# Mutating a minibinder against glycerophosphodiester phosphodiesterase

The target is a glycerophosphodiester phosphodiesterase from Rhodospirillales.

Target sequence: MTRIVCHRGACRLAPENTLASARKAVAEGGDIIELDIRDSSDGVPYVIHDALLDRTTNGRGYIAETDSAVLDTLDAGSWFAADHVGEPVPRLAHFLRTMREEAGFYLEFKHSDPVVVGDILTRLDLRDQVFTYSESAVQRAAIAEALPWIKRMVNWRDIEDCATARAQGYQIIEFHAPDVSSERLAAARGNDLEIMIYTPLQDEGVFAAAISEKVEYMNTDYPAAVKQIRDRKP

Starting binder sequence: MSEEEKRRRQREIIEELIREQREKAKTSPHRENLQRSVRVAEEILENFDNMDEEQLSTLEAILEQADIRLGIPIPEEIYELLRVH

Predicted structure:
């Protein structure tokens, strides 16, 4: 059964990368919550996409230059809607502990110490409930070195081919929808890779194809739409 | 279309999306936040041909926010440029 991965939670219905968004994602039928990780100046991992605080909080400047005491005072919800005033920028540990009984997690390392994140995952008994990715090759190498037990994803655009992805120890390959072809899906299967498809669009043709091809993951901003299609295919 | 022509077209489309965001921000209850995002996007666009991964990721997020909050959809040819994770 294709699992529904919720991009930054239910980011069209609640402020991205917050507990409100995560709860909405589960209510919409999501199976896995995708979240972005960045460290504060004092090394505490938070759930936030941008290096800058400006877009999704009432703060300004770089998170990497802001300590956790300041970050804990910020509002990450009012930019989205008045209903969400006071929604915090979550500490990673708090986010995971709150949601671990309801969803799996796709952990995207924007810039974070994998040793610190791995300790959190071990302490919360989440080793078998997560997979990871980073756009940064340096971060991907650091994750592999620090966390040899962790399930790792790579994007098709980051790697030469599926055989290389398998040889480098990746378990999941993600294709953006325009990159999908019968040959590439067969190559992923032939190399024992799980397949994730991503589209930022509410493209029901892509959702239906992902379900029909029985890919392991559909990464989406529209979890309810994917669920409706999955429920129609008995 | 050459890679240079494709890149120039993509820049023009993004500039138009940001102009639309700036205009809609003037009457939004979220005006201050939207104006900050527009300024960040404009700064990134000054370096469009040489954006690093963080700049591209931030620009993507700003365009997604405008779609979500202002109903300014992202055209498919822009999604070919973007790496949304």
């Amino acid at each position: 059964m294709t699992r529904i991965v919720c991009h930054r939670g239910a980011c069209r219905l609640a402020p991205e990368n917050t507990l409100a968004s995560a709860r909405k994602a589960v209510a919409e039928g999501g199976d896995i919550i995708e979240l972005d990780i960045r460290d504060s100046s004092d090394g505490v991992p938070y759930v936030i996409h941008d290096a800058l605080l400006d877009r999704t909080t009432n703060g300004r400047g770089y998170i990497a230059e802001t300590d956790s005491a300041v970050l804990d005072t910020l509002d990450a919800g009012s930019w989205f809607a008045a209903d969400h005033v006071g929604e915090p920028v979550p500490r990673l540990a708090h986010f995971l502990r709150t949601m671990r009984e309801e969803a799996g997690f796709y952990l995207e390392f924007k810039h974070s110490d994998p040793v610190v994140v791995g300790d959190i995952l071990t302490r919360l008994d989440l080793r078998d409930q997560v997979f990871t990715y980073s756009e940064s090759a340096v971060q991907r190498a650091a994750i592999a070195e620090a966390l040899p037990w962790i399930k790792r994803m790579v994007n098709w655009r980051d790697i030469e081919d599926c055989a290389t992805a398998r040889a480098q120890g990746y378990q999941i390959i993600e294709f953006h929808a325009p990159d999908v072809s019968s040959e590439r899906l067969a190559a992923a299967r032939g190399n024992d890779l799980e397949i994730m498809i991503y589209t930022p669009l509410q493209d029901e043709g892509v959702f239906a194809a992902a379900i029909s091809e029985k890919v392991e993951y559909m990464n989406t901003d529209y979890p309810a739409a994917v669920k409706q299609i999955r429920d129609r295919k008995p | 279309m050459s890679e240079e022509e494709k890149r120039r077209r993509q820049r023009e489309i993004i500039e138009e999306l940001i102009r639309e965001q700036r205009e809609k921000a003037k009457t939004s209850p979220h005006r201050e936040n939207l104006q900050r995002s527009v300024r960040v996007a404009e700064e990134i666009l000054e370096n469009f041909d040489n954006m690093d991964e963080e700049q591209l990721s931030t620009l993507e997020a700003i365009l997604e926010q405008a779609d979500i909050r202002l109903g300014i959809p992202i055209p498919e040819e822009i999604y070919e440029l973007l790496r949304v994770h």

All structures and binding outcomes here are computed predictions, with no experimental measurements behind them.

## Round 1: His85Lys

If His85Lys is introduced, the predicted verdict for binding is impairment. The binder's C-terminal histidine lies against the target's His7, Glu108 and Tyr198, hydrogen bonding to Glu108 and Asn219. Lysine keeps the His7 contact but otherwise finds new partners, including a hydrogen bond to target Tyr106 and a salt bridge to Glu174. A flexible chain apparently suits this recess less well than a compact polar ring, even with a charge pair on offer. The starting sequence remains the working design.

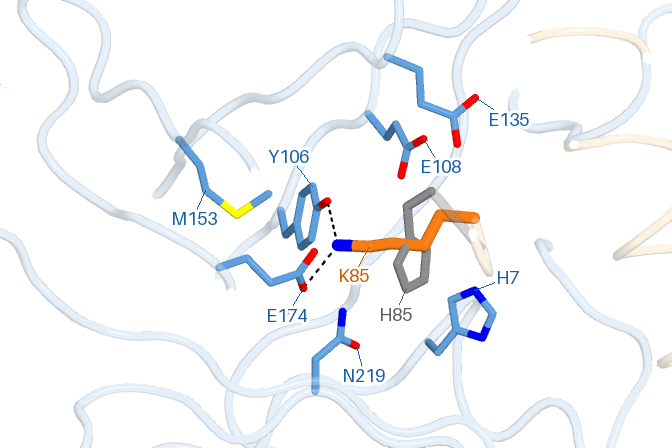
His85Lys near target His7, Tyr106, Glu108, Glu174 and Asn219, with the old side chain in gray, the new one in orange and target residues in blue. Each close-up shows one of several predicted models, with close polar atoms joined by dashes; a bond that most other predictions lack is treated as absent in the text.

## Round 2: Arg69Gln

The Arg69Gln variant scores as beneficial for predicted binding. In the binder's third helix, Arg69 rests on the target's Trp79 and Phe80 and hydrogen bonds to the Phe80 backbone. Glutamine still touches Trp79 and now bonds to the backbone of both residues, while binder His30 and Asn33 pick up contacts nearby. The shorter, neutral amide seems a better match for the exposed main chain of this loop. Gln69 enters the working design.

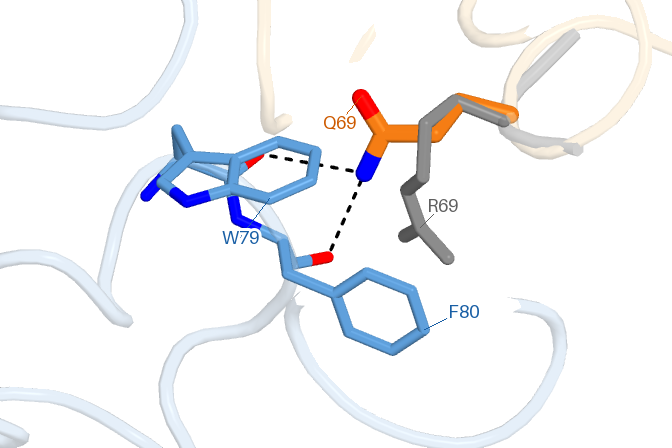
Arg69Gln beside target Trp79 and Phe80.

## Round 3: Asn33Phe/Val40Ile

The binder with Asn33Phe/Val40Ile is predicted to bind more avidly than the working design. Both positions lie in the second helix. Asn33 hydrogen bonds to the target backbone at Asp54, Arg55 and Thr57 and touches Trp79; phenylalanine gives up those bonds and keeps the tryptophan contact. Isoleucine, like valine, sits against target Leu52, and binder Arg36 gains a bond to the target's Asp54 backbone. Covering more hydrophobic surface may outweigh the lost polar contacts, though neither mutation can be credited alone. Both are carried forward.

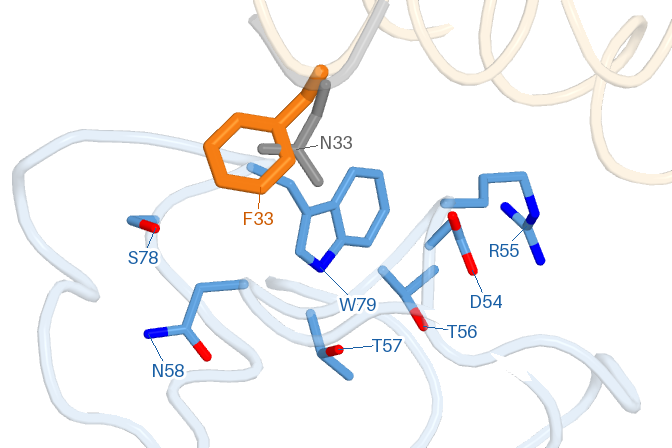
Asn33Phe among target Asp54, Arg55, Thr57, Asn58, Ser78 and Trp79.

## Round 4: Arg83Tyr

Arg83Tyr, placed in the working design, seems inconsequential for predicted binding. Arg83, in the binder's tail, leans on the target's Arg157 and His176 and bonds to Arg157 through its own backbone. Tyrosine preserves all this, removes the meeting of positive charges and also reaches target Tyr198. Those apparent gains bring no benefit, so the side chain probably contributes little. Arg83 stays.

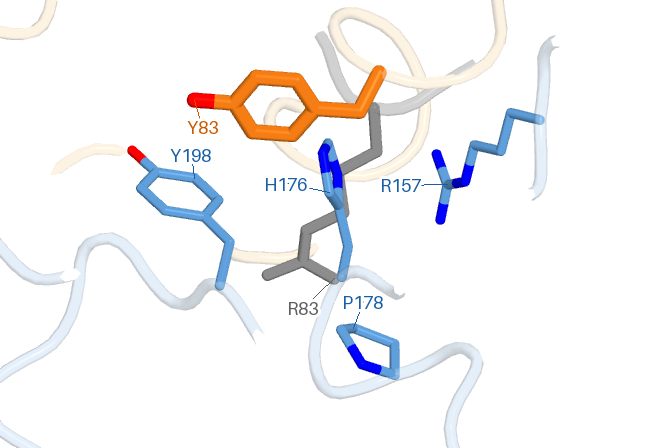
Arg83Tyr near target Arg157, His176, Pro178 and Tyr198.

## Round 5: Ser37His/Ala61Ser/Arg83Pro

Once Ser37His/Ala61Ser/Arg83Pro is introduced, the binder is predicted to become much weaker. Locally there are gains: His37 engages target Arg55, which Ser37 only grazes, and Ser61 hydrogen bonds to target Arg8. But Pro83 has no stable contact, binder Ile40 leaves target Leu52, and binder Glu64 loses its salt bridge to Arg8. Proline may constrain the tail, or histidine may crowd the second helix away from the surface; this combination cannot tell us which. None of the three is kept.

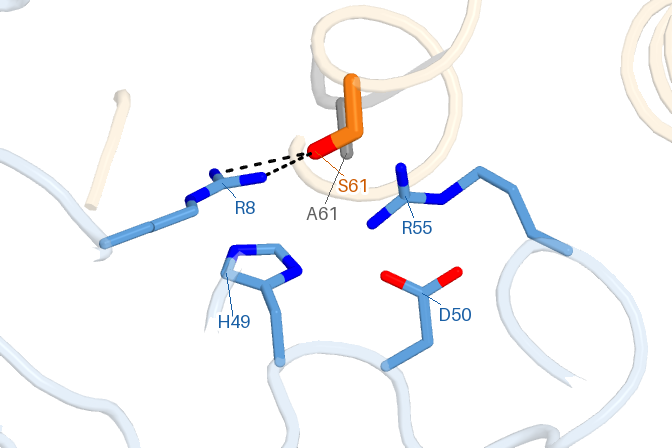
Ala61Ser near target Arg8, His49, Asp50 and Arg55.

## Round 6: Ile40Val/Glu64Val

With Ile40Val/Glu64Val, the predicted verdict is severe impairment. Beforehand, binder Ile40 touches target Leu52 and binder Glu64 pairs with target Arg8. The variant cannot be placed reliably on the target, so there are no new contacts to read. Since earlier designs dock with Val40, suspicion falls on Val64, which removes the charge and puts a β-branched residue, a poor helix former, in the third helix. That remains an inference, and the working design is unchanged.

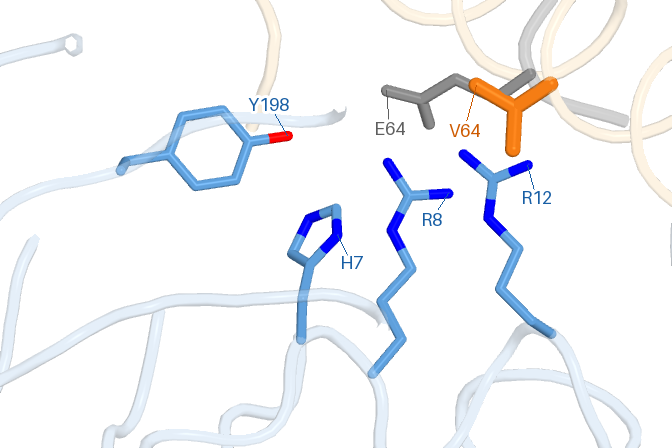
Glu64Val near target His7, Arg8, Arg12 and Tyr198.

## Round 7: Arg83Ser

Arg83Ser scores as inconsequential in the prediction. Serine gives up the long chain's packing against target Arg157 and His176 and makes hydrogen bonds to them instead, while binder Val84 settles against target Glu135. With a small polar residue doing as well as arginine or tyrosine, this position looks permissive. The mutation is not adopted.

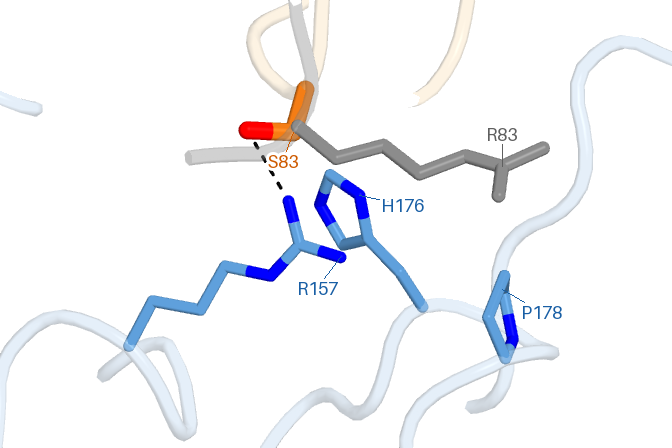
Arg83Ser beside target Arg157, His176 and Pro178.

## Round 8: Phe33Val/Ser37Asn

The binder with Phe33Val/Ser37Asn is expected to bind less avidly than the working design. Val33 still reaches target Trp79, and Asn37 makes fuller contact with target Arg55 than serine does. However, binder Arg36, between the two mutations, loses its hydrogen bonds to the backbone of target Thr57 and Gly59. A smaller residue at 33, a larger one at 37, or both may alter how the helix seats. Phe33 and Ser37 stay.

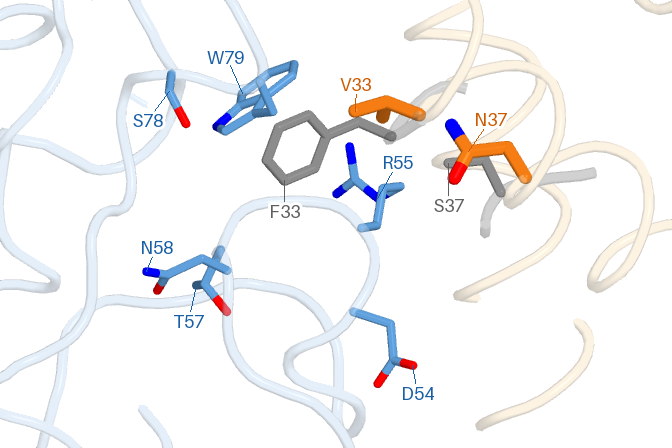
Phe33Val/Ser37Asn near target Asp54, Arg55, Thr57, Asn58 and Trp79.

## Round 9: His30Gln/Glu60Arg/Ala61Ser

In the model, His30Gln/Glu60Arg/Ala61Ser appears favorable to binding. In the loop before the binder's second helix, Gln30 lies against target Trp79 and Phe80, where histidine bonded to their backbone. In the third helix, Glu60 has no lasting partner, whereas arginine hydrogen bonds to target Tyr198. Ala61 only brushes the surface, whereas the serine hydroxyl bonds to target Arg8 and His49. Binder Ser57 loses a bond to target Lys110.

Putting two underused positions to work plausibly explains the gain, although the contributions cannot be separated. Ser61 also appears in round 5, a reminder that a poor combination need not condemn each member. All three mutations join the working design.

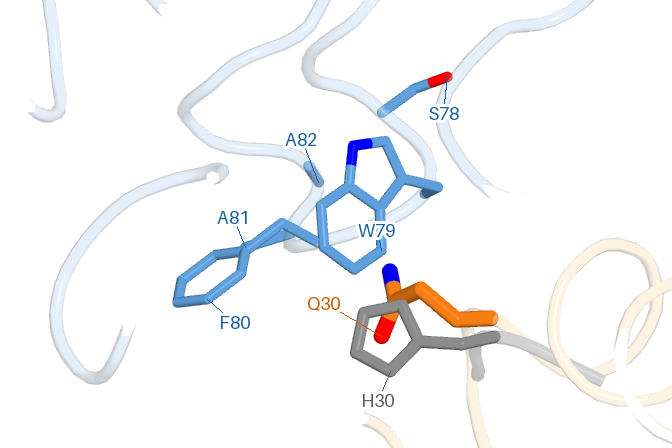
His30Gln beside the target loop from Ser78 to Ala82, including Trp79 and Phe80.

## Round 10: Ile68Asp/His85Asp

Once Ile68Asp/His85Asp is introduced, the modelled binder becomes far weaker. Ile68, in the third helix, lies against target Arg12 and Phe80; aspartate gains a salt bridge to Arg12 but abandons the aromatic ring. His85, which by now touches target Tyr106 and bonds to Glu108, becomes an aspartate that bonds to target His7 but puts negative charge beside Glu108. Binder Gln30, Ile40 and Ser61 also lose contacts. Lost hydrophobic packing and charge repulsion are both plausible causes, and the pair is dropped.

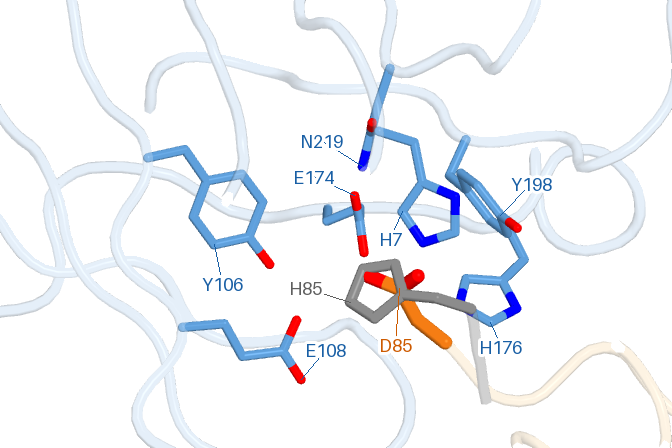
His85Asp near target His7, Tyr106, Glu108, Glu174 and Asn219.

## Round 11: Glu76Lys

For Glu76Lys, the predicted verdict is no change. Glu76, in the binder's fourth helix, only skims target Pro178 and Leu201, and lysine makes no persistent contact. Reversing a charge at the rim evidently matters little when it has no charged partner. The working design keeps Glu76.

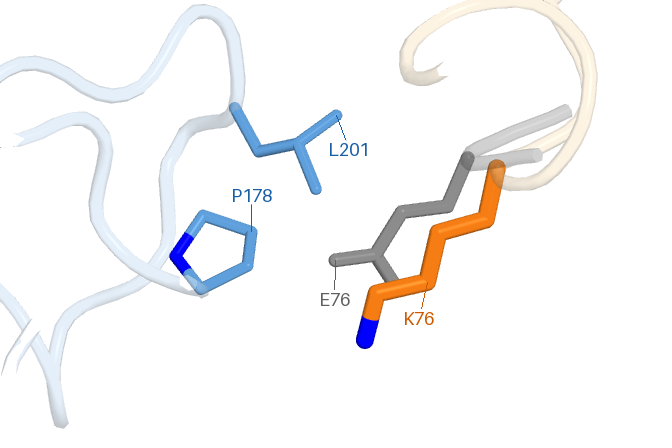
Glu76Lys near target Pro178 and Leu201.

## Round 12: Glu64Met

Glu64Met also scores as inconsequential for predicted binding. In the current design, binder Glu64 no longer pairs with target Arg8 and instead sits near the like-charged Asp221. Methionine removes that repulsion but makes only glancing contact with target His7 and Asp221. The charge therefore seems dispensable here. If Val64 is the problem in round 6, its shape or the earlier sequence context may be why. Glu64 stays.

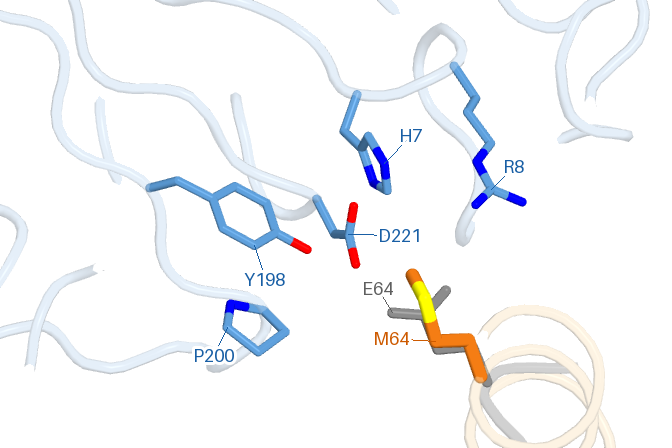
Glu64Met near target His7, Arg8, Tyr198 and Asp221.

## Round 13: Ile40Asp/Tyr79Met

The binder with Ile40Asp/Tyr79Met is predicted to bind far less avidly than the working design. Asp40 gives up the hydrophobic contact with target Leu52 and brings its carboxylate close to target Asp54. In the fourth helix, Tyr79 spans target Pro200 and Leu201, while methionine reaches only Pro200. Binder Ser61 also loses its bond to target Arg8. Separate nonpolar patches are eroded at once, so either mutation could account for the drop, and neither is kept.

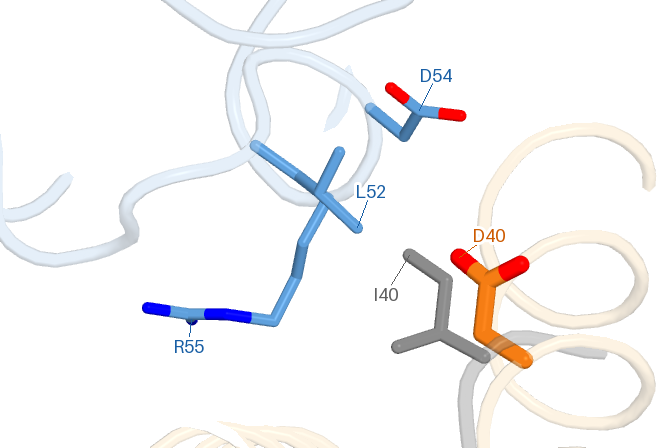
Ile40Asp beside target Leu52, Asp54 and Arg55.

## Round 14: Glu53Val/Glu76Asn

Glu53Val/Glu76Asn seems to make no difference to predicted binding. Valine, early in the third helix, replaces an unfavorable approach to target Glu135 with a packing contact. Asn76 just grazes target Leu201, much as glutamate does. The repulsion at 53 is probably mild, perhaps because water screens it. The working design stands.

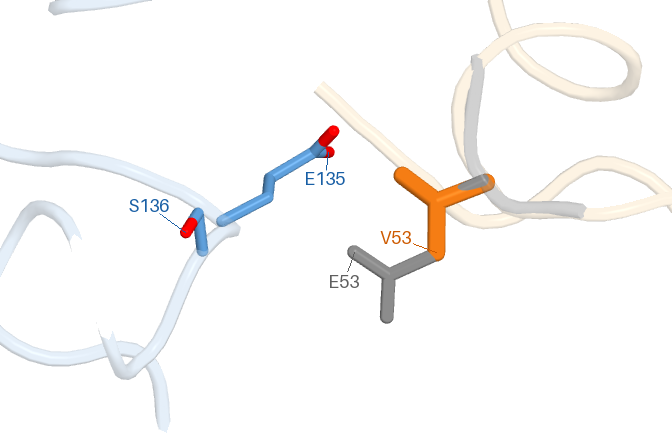
Glu53Val near target Glu135 and Ser136.

## Round 15: Asp67Ala

Once Asp67Ala is introduced, predicted binding becomes much weaker. Asp67, in the third helix, forms a salt bridge with target Arg12, and alanine offers no steady contact in its place. The flanking binder residues Gln65 and Gln69 also lose their packing against target Arg55 and Trp79, respectively. Because this is a single mutation, it is good evidence that the aspartate matters, probably by holding this stretch of helix in register. Asp67 is retained.

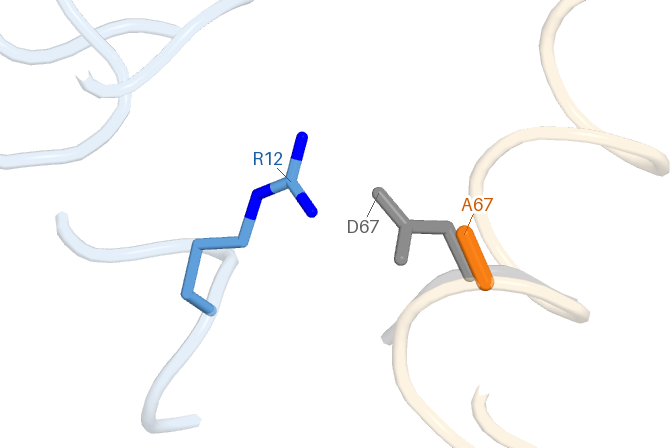
Asp67Ala beside target Arg12.

## Round 16: Gln30Lys/Arg39Ile

If Gln30Lys/Arg39Ile is introduced, the predicted verdict is impairment. Lys30 keeps contact with target Trp79 but exchanges glutamine's packing on Phe80 for a bond to its backbone. Ile39, in the second helix, removes a positive charge near the target's Arg60 and finds no partner of its own. On paper this is a reasonable trade, and the contacts do not clearly explain the loss. Both mutations are discarded.

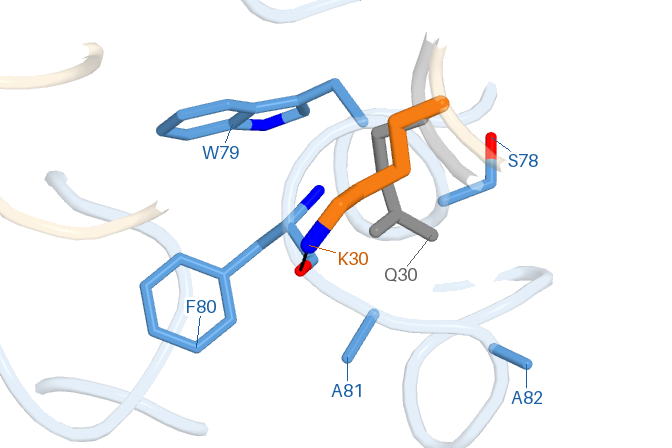
Gln30Lys beside the target loop from Ser78 to Ala82, including Trp79 and Phe80.

## Round 17: Gln65Ile/Asp67Leu/Tyr79Phe

The Gln65Ile/Asp67Leu/Tyr79Phe variant scores as strongly detrimental to predicted binding, and the model finds no trustworthy docking arrangement. In the working design, Gln65 rests against target Arg55 and Trp79, Asp67 pairs with Arg12, and Tyr79 covers Pro200 and Leu201. Leucine cannot make the salt bridge, and round 15 suggests that this loss could suffice. We learn little about Ile65 or Phe79 individually, and nothing is carried forward.

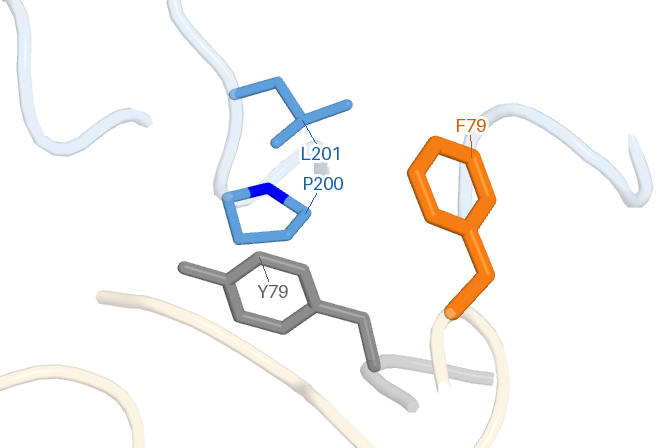
Tyr79Phe near target Pro200 and Leu201, with the variant laid onto the earlier design's pose.

## Round 18: Arg39Asn/Glu53Arg/Arg83Phe

The binder with Arg39Asn/Glu53Arg/Arg83Phe is expected to bind about as avidly as the working design. Asn39 removes the like-charge approach to the target's Arg60 without adding a contact. Arg53 bonds to the backbone of target Glu135 and forms a salt bridge with Asp158, but comes close to Arg140. Phe83 moves from target Arg157 to His176 and Pro200, and binder Val84 leaves Glu135. These changes may cancel, or these positions may simply matter little, as earlier rounds suggest for 53 and 83. The working design is unchanged.

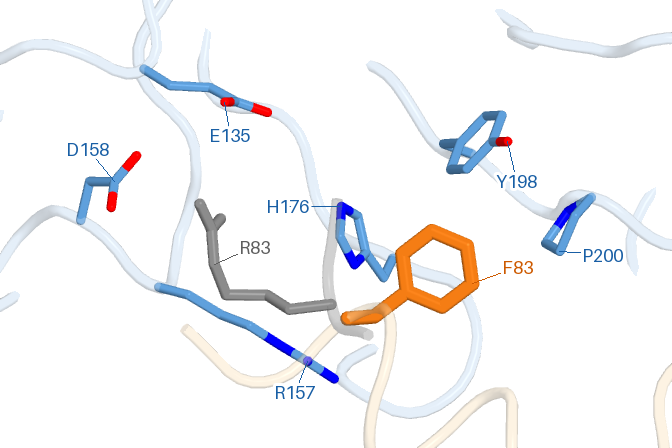
Arg83Phe near target Arg157, His176, Tyr198 and Pro200.

## The final design

The best design is the one from round 9, carrying His30Gln/Asn33Phe/Val40Ile/Glu60Arg/Ala61Ser/Arg69Gln. It is predicted to bind far better than the start, and its interface is modelled with confidence.

Final sequence: MSEEEKRRRQREIIEELIREQREKAKTSPQREFLQRSVRIAEEILENFDNMDEEQLSTLRSILEQADIQLGIPIPEEIYELLRVH

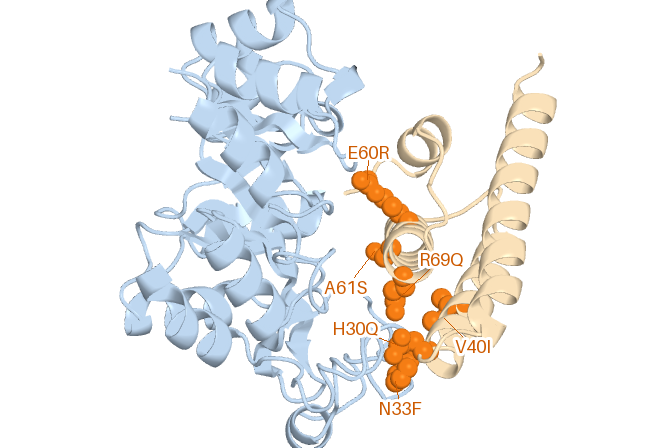
The whole final complex, with the target in pale blue, the binder in pale orange and the side chains that differ from the start as orange spheres.

## What this target wants from a binder

The predictions favor a third helix anchored by polar contacts. The clearest requirement is the binder's Asp67 opposite target Arg12. The best design also has a small hydroxyl at 61 for target Arg8 and His49, and a long hydrogen bond donor at 60 for Tyr198, though these are tested only in combinations.

Around target Trp79 and Phe80, the models favor a neutral amide at binder position 69, accompanied by Gln30, an aromatic ring at 33 and a hydrophobic residue at 68. Binder Arg36 grips the nearby target backbone. Further out, the favored designs keep an aliphatic side chain at 40 against target Leu52, Tyr79 over target Pro200 and Leu201, and the terminal His85 by target Glu108.

The predictions argue against removing the carboxylate at 67 or putting lysine at 85. With less certainty, since they come in combinations, they disfavor aspartate at 40, 68 or 85, valine at 33 or 64, larger residues at 37 and proline at 83. Positions 53, 76 and 83 otherwise tolerate varied side chains, and adding contacts or relieving like charges there brings no predicted gain.